Nanobody side chains against a helical face of a tail protein

The binder covers a largely helical face of its target, a tail protein, where glycines and hydrophobic side chains lie among polar and charged residues. It is a nanobody, whose three binding loops are called CDR1, CDR2 and CDR3. All structures and binding changes here come from a model's predictions, not from measurement.

Target sequence: MLMTNKIPKDQLIAVAESFAGVSRFADACYRYYYYHDQASRDYLLSSLAVEFAEYLTKIPTKHHQPIINTALIEISYPQKNLSRSTFCAKERACCMGISRRQYYNLHAGEAIDNIIGNITGIAKVVAGKVREQLGINLKLGY

Starting nanobody: EVQLVESGGGVVQPGGSLRLSCVASRISYSIFAMAWYRQTPGNQRDWLATILSNWFREYADSVKGRFTVSRDNAKNTVYLQMNSLRPEDTALYYCRDYAKDYWGQGTLVTVSS

Folding the sequences together gives this model.
């Protein structure tokens, strides 16, 4: 699951921090996705409504934080299928504190899928950069 | 099963331009963090550009100022605008979806007189 668990966590975090000057949000996505970092989770909870506003524009504001929280919870669970969501509609609706019917009426599934997909993609981009930089550092003796 | 499909490749003279497209094959499939790569025979794929949904567009030094990556989420499409093409840009061009770790089959770009 974690493609970076072969390298010490502190080295991975140190290299990721060198990229944080470019994007605090990308750094938080990386740290939450791979290490479930609590400070990064708190940052994502406070920032995702702005960062992913386009996925929430047609959804009433009172549901924005439940959607974001549900997406973050789902990311923390082991994937059962690499090509599919970890949670079904019933599980997501329960996490949001709403009925399954309301979940569909809000189109909450699309919002959750987009948030998860974007965090996952960003985390994997950062992970690729971290591994590339560690390969360079090892060759140069750092 | 989702496939990424590149198009827009072709033959162009040095100094010319091409616009490549990368489309996901399913309507319900959303594109996320996407990148463009290219490959010449006998070599590894070289990274060219990455686009995130809102705020990361990043380019390899070899293409900065000449190539521009963009996206149209309504069409589930990522584009690579290639300007001031040179013979060394001749390659098979691929798109990649980082979230699912999917690759397209590639579209050929040939830059020659």
């Amino acid at each position: 699951m974690l493609m970076t668990n072969k390298i010490p966590k502190d080295q991975l975090i140190a290299v990721a921090e060198s990229f944080a000057g470019v994007s605090r949000f990308a750094d938080a996505c990386y740290r939450y996705y791979y290490y479930h970092d609590q400070a990064s989770r708190d940052y994502l909870l406070s920032s995702l409504a702005v960062e992913f506003a386009e996925y929430l524009t047609k959804i009433p504001t009172k549901h924005h934080q439940p959607i974001i929280n549900t997406a973050l919870i789902e990311i923390s669970y082991p994937q059962k299928n690499l090509s599919r969501s970890t949670f079904c509609a019933k599980e997501r609706a329960c996490c949001m504190g709403i009925s399954r019917r309301q979940y569909y009426n809000l189109h909450a599934g699309e919002a959750i899928d987009n948030i998860i997909g974007n965090i996952t993609g960003i985390a994997k981009v950062v992970a690729g950069k971290v591994r590339e930089q560690l390969g360079i550092n090892l060759k140069l003796g750092y | 099963e989702v496939q990424l499909v590149e198009s827009g490749g072709g033959v162009v003279q040095p100094g010319g331009s091409l616009r490549l497209s990368c489309v996901a094959s399913r309507i319900s499939y959303s594109i996320f963090a996407m990148a463009w790569y290219r490959q010449t025979p006998g070599n590894q794929r070289d990274w060219l550009a990455t686009i995130l949904s809102n705020w990361f567009r990043e380019y390899a030094d070899s293409v900065k100022g000449r190539f521009t990556v963009s996206r149209d989420n309504a069409k589930n499409t990522v584009y690579l605008q290639m300007n001031s093409l040179r013979p060394e840009d001749t390659a098979l061009y691929y798109c990649r979806d980082y979230a699912k770790d999917y690759w397209g089959q590639g579209t050929l770009v040939t830059v020659s007189s």

Numbering is sequential along each chain rather than by an antibody scheme. Each variant applies several swaps to the current lead, the best nanobody so far, so no outcome isolates a single swap.

The first variant is A33L/S53G/N54R/Y98L. Initially, binder A33 and Y98 rest on target G121, while binder S53 and N54 hydrogen-bond to target N118 and the E51 backbone, respectively. The variant scores below the starting design and is dropped. It cannot be placed reliably, leaving the cause open.

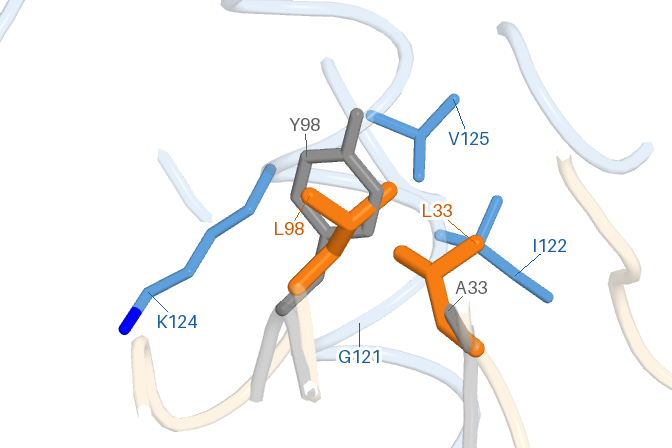
A33L/Y98L is overlaid on the earlier pose near target G121 and V125, with old side chains gray, new ones orange and target residues blue. The close-ups each come from a single predicted structure, whose polar contacts are dashed; a bond that most other predictions lack is treated as absent in the text.

F32S/T50Q/S53H/N54H alters the same hydrogen-bonding pair, along with binder F32, which covers target N114, G117 and N118, and binder T50, against target V125. Predicted affinity is about unchanged, and the starting design stays. In a shifted pose, binder S32 hydrogen-bonds to target N118, perhaps offsetting the faint contacts of the other new residues.

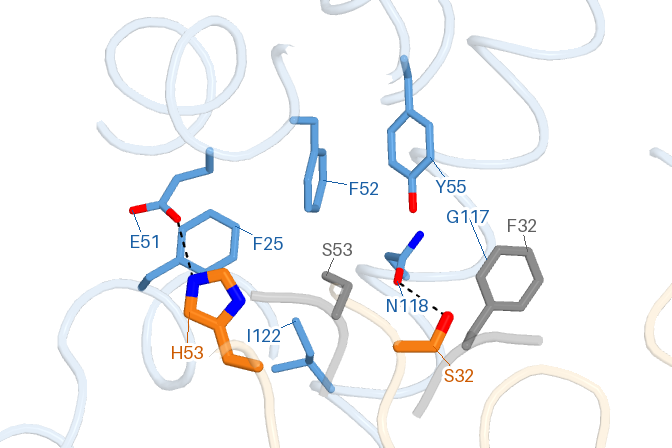
F32S/S53H is shown near target E51, G117 and N118.

In S30R/T50V/F56Y/K100F, the outgoing serine hydrogen-bonds to target N114, the threonine meets V125, the phenylalanine meets V22 and S23, and the lysine has no steady partner. The modelled interface improves, making this the current lead. The pose shifts, with binder R30 forming a salt bridge to target E54 and leaning on Y55, and binder F100 covering target G117. Charge pairing may help, as may a ring lying over the backbone that glycine leaves exposed.

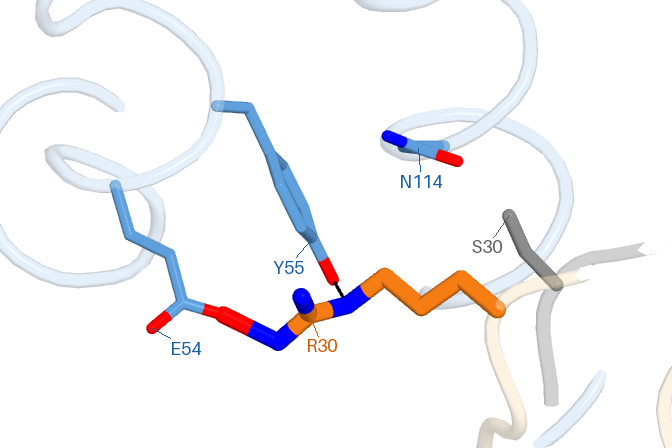
S30R is shown with target E54, Y55 and N114.

Y56F/E58D/Y98L/F100R changes residues that touch, in order, target V22, K129, the K124 and V125 pair, and G117. It is predicted to impair binding and is set aside. The binder moves, its R100 only grazes the target, and its A99 loses a backbone hydrogen bond to target K124. Lost aromatic packing in CDR3 is a plausible cause.

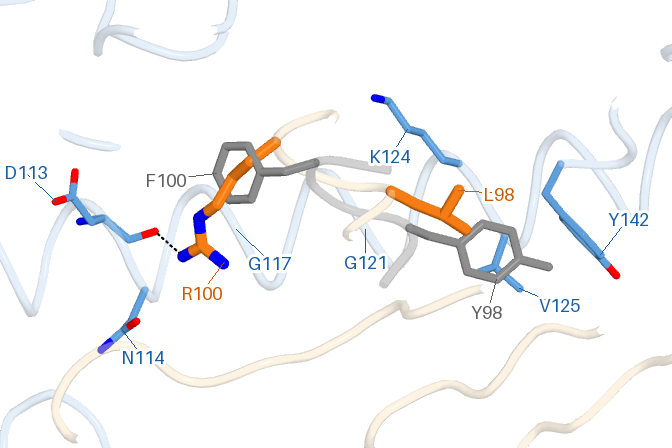
Y98L/F100R is shown near target G117, K124 and V125.

S28T/F32N/L52I/A99G replaces an unengaged serine, the ring over target N114, G117 and N118, a leucine on I122 and V125, and an alanine contacting G117 and K124. Predicted affinity is far higher, and this becomes the current lead. Binder T28 now meets target E110 and makes a backbone hydrogen bond to N114, as does binder R30, while binder Y56 reaches target F19. Binder N32 and G99 scarcely touch anything, so their smaller size may let the surrounding loops settle into this new pose.

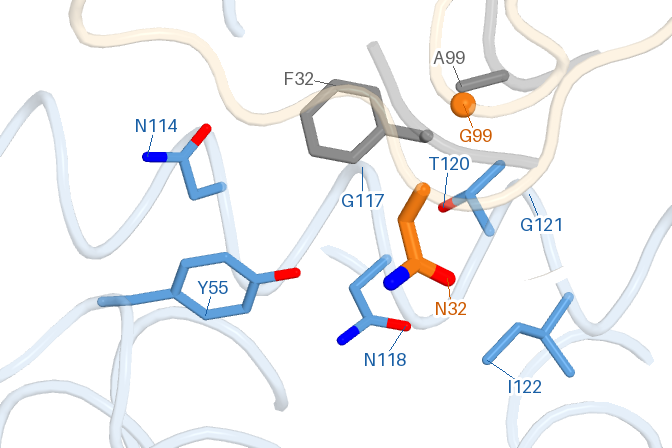
F32N/A99G is shown with target G117, N118 and G121.

E58Y/Y98L/G99S/F100Y alters the salt bridge to target K129, the small CDR3 glycine, and its flanking rings, which lie along the target helix from D113 to V125. The variant scores far below the current lead and has no dependable pose. Losing both a charge pair and the broad binder Y98 contact could account for this.

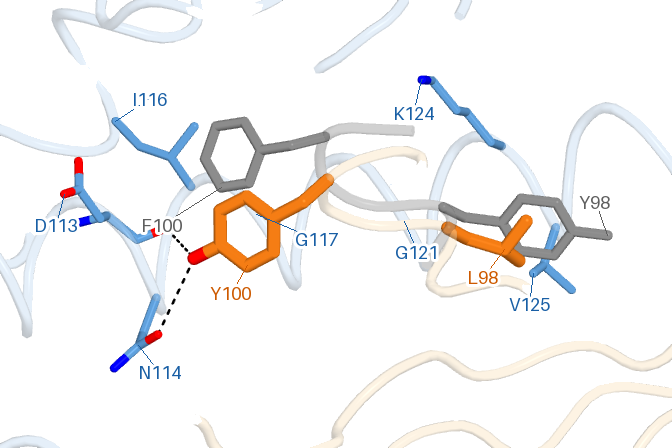
Y98L/F100Y is shown near target D113, G117, G121 and K124.

N32F/Y56F/E58D/F100K exchanges the lightly engaged asparagine and the residues on target F19, K129 and the patch around G117. The modelled interface deteriorates sharply. Binder K100 gains a salt bridge to target D113 and binder F32 presses on target N118 and I122, but binder I52 loses its hold on I122. The added contacts apparently cannot replace the earlier fit.

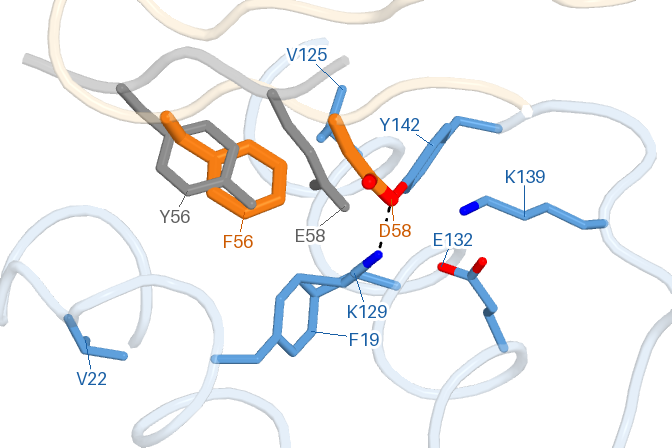
E58D/Y56F is shown with target F19, K129, E132 and Y142.

Y29H/Y56F/F100Q/D101Q replaces a tyrosine that brushes target N114, the rings on F19 and G117, and an aspartate paired with K124. Predicted affinity is much lower. No reliable pose emerges, though removing both a ring and a charge from CDR3 may be responsible.

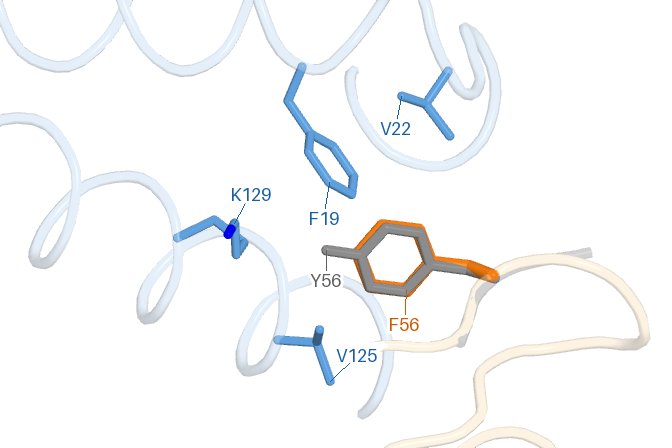
Y56F is overlaid on the earlier pose near target F19, V22 and V125.

Y56T/G99F/F100R/D101S revisits the contacts with target F19, G117 and K124, and enlarges the glycine that skims the helix. It is predicted to impair binding severely. The placement is uncertain, so crowding at binder position 99 and lost ring contacts are only possible explanations.

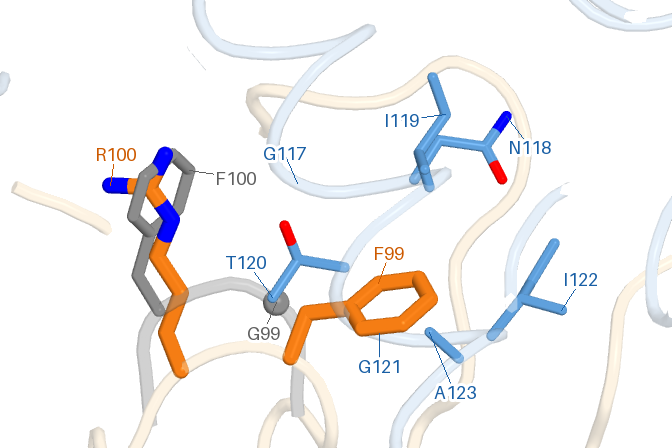
F100R/G99F is overlaid on the earlier pose along target G117 to A123.

In R30H/N32S/Y56G/R96S, binder R30 starts out paired with target E54 and binder Y56 rests on target F19, while the other two make marginal contacts. The variant scores far lower, and the current lead stands. There is no trustworthy pose, but histidine, shorter and mostly neutral, is probably a poor substitute for arginine beside an acid.

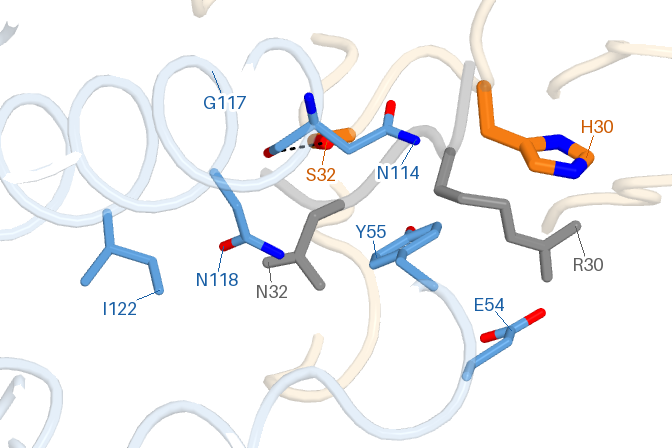
R30H/N32S is shown near target E54, Y55 and N118.

M34V/S53G/R57T/E58D changes three residues without steady target contacts, plus the glutamate that pairs with target K129 near the like-charged E132. It is predicted to improve binding and becomes the current lead. Binder D58 keeps both the salt bridge and the acidic neighbour, and the others remain unengaged. The contacts do not explain the gain.

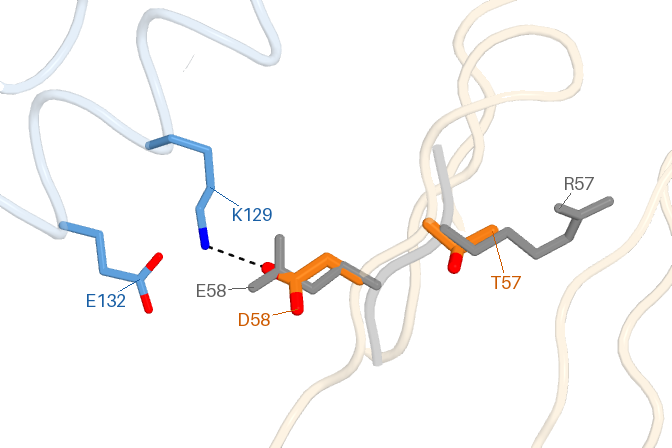
E58D/R57T is shown with target K129 and E132.

T28S/R30S/N32F/G99A restores starting residues at two positions bonded to target N114 and two that only skim the surface. The modelled interface deteriorates greatly. The backbone bonds survive, and binder F32 and A99 press on the helix, but the bridge to target E54 disappears and binder F100 loses target D113 and I116. Extra bulk at binder positions 32 and 99 may come at the expense of neighbouring contacts.

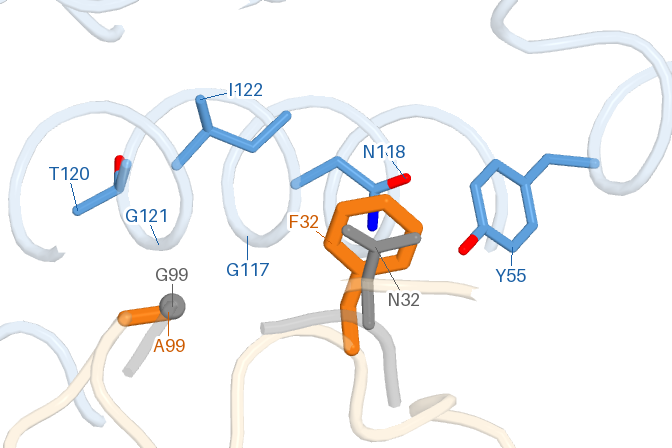
G99A/N32F is shown with target G117, N118, T120 and I122.

V34A/V50T/N54D/T57R involves one contacting residue, binder V50 on target V125. It scores about level with the current lead, which is retained. Binder T50 preserves that contact, probably because threonine resembles valine in shape, and the other three still have no steady partner.

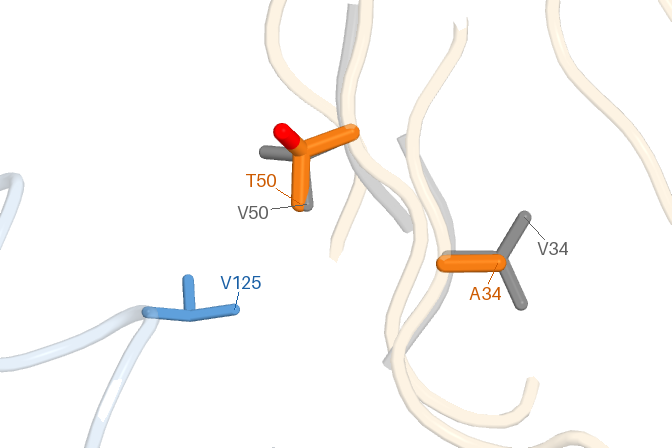
V50T/V34A is shown with target V125.

N32K/Y56F/D58T/G99H changes the two small residues skimming the helix and the partners of target F19 and K129. Predicted affinity is far lower. Without a reliable pose, crowding and the loss of the acid facing target K129 remain conjectures.

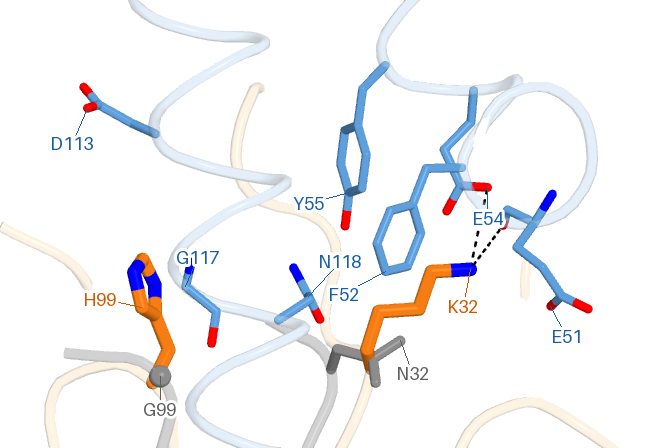
G99H/N32K is shown near target Y55, G117 and N118.

N32F/I52L/Y56F/F100K replaces the asparagine near target N118, the isoleucine on I122 and V125, and the rings on F19 and G117. The variant scores below the current lead. Binder L52 keeps the isoleucine's partners, while binder K100 pairs with target D113 but approaches the positive R92. Binder R30 also loses target E54, and binder Y98 loses target G121, suggesting a cost spread across the interface.

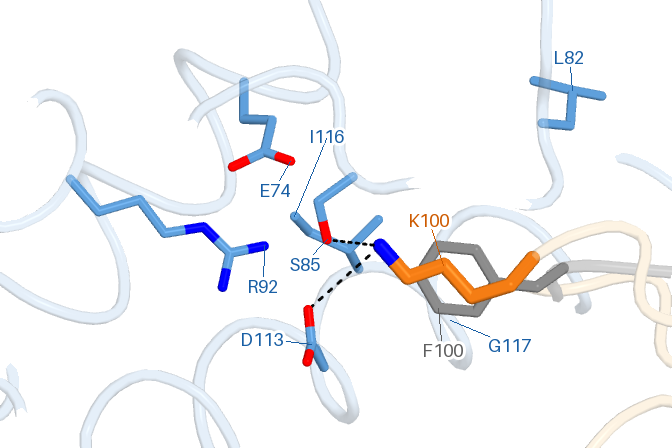
F100K is shown with target R92, D113, I116 and G117.

The best design overall is therefore the one produced by M34V/S53G/R57T/E58D, which also inherits S30R/T50V/F56Y/K100F and S28T/F32N/L52I/A99G. It scores far above the starting nanobody, and its interface is predicted with confidence.

Final sequence: EVQLVESGGGVVQPGGSLRLSCVASRITYRINAVAWYRQTPGNQRDWLAVIIGNWYTDYADSVKGRFTVSRDNAKNTVYLQMNSLRPEDTALYYCRDYGFDYWGQGTLVTVSS

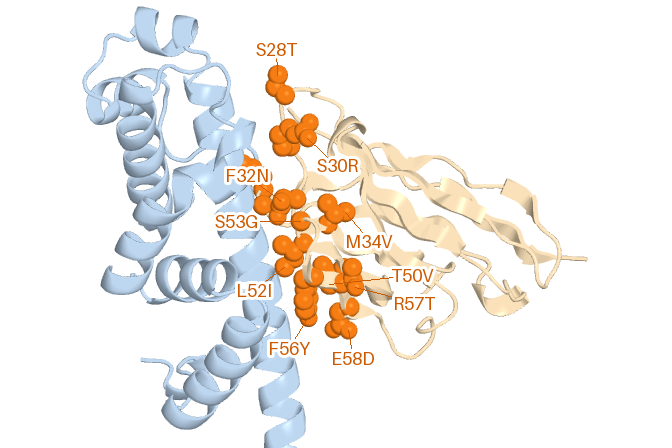
The final complex is shown with the target pale blue, the binder pale orange and side chains that differ from the start as orange spheres.

Against this target, the predictions favor a hydrophobic centre bordered by charge pairs. Binder Y98 and F100 lay rings over the helix at target G121 and G117, with the small binder A33 alongside. Branched side chains at binder positions 50 and 52 cover target V125 and I122, and binder W55 and Y56 meet the target helix from F19 to A26. Around this centre, binder R30, D58 and D101 complement target E54, K129 and K124, respectively, while the CDR1 backbone hydrogen-bonds to target N114.

The predictions also favor leaving room, with asparagine at binder position 32 and glycine at 99. Although no swap is tested alone, they argue against bulk at those sites, leucine at 98, polar or positive residues at 100, and giving up binder R30 or Y56. A new contact seems worthwhile chiefly when the surrounding ones survive it.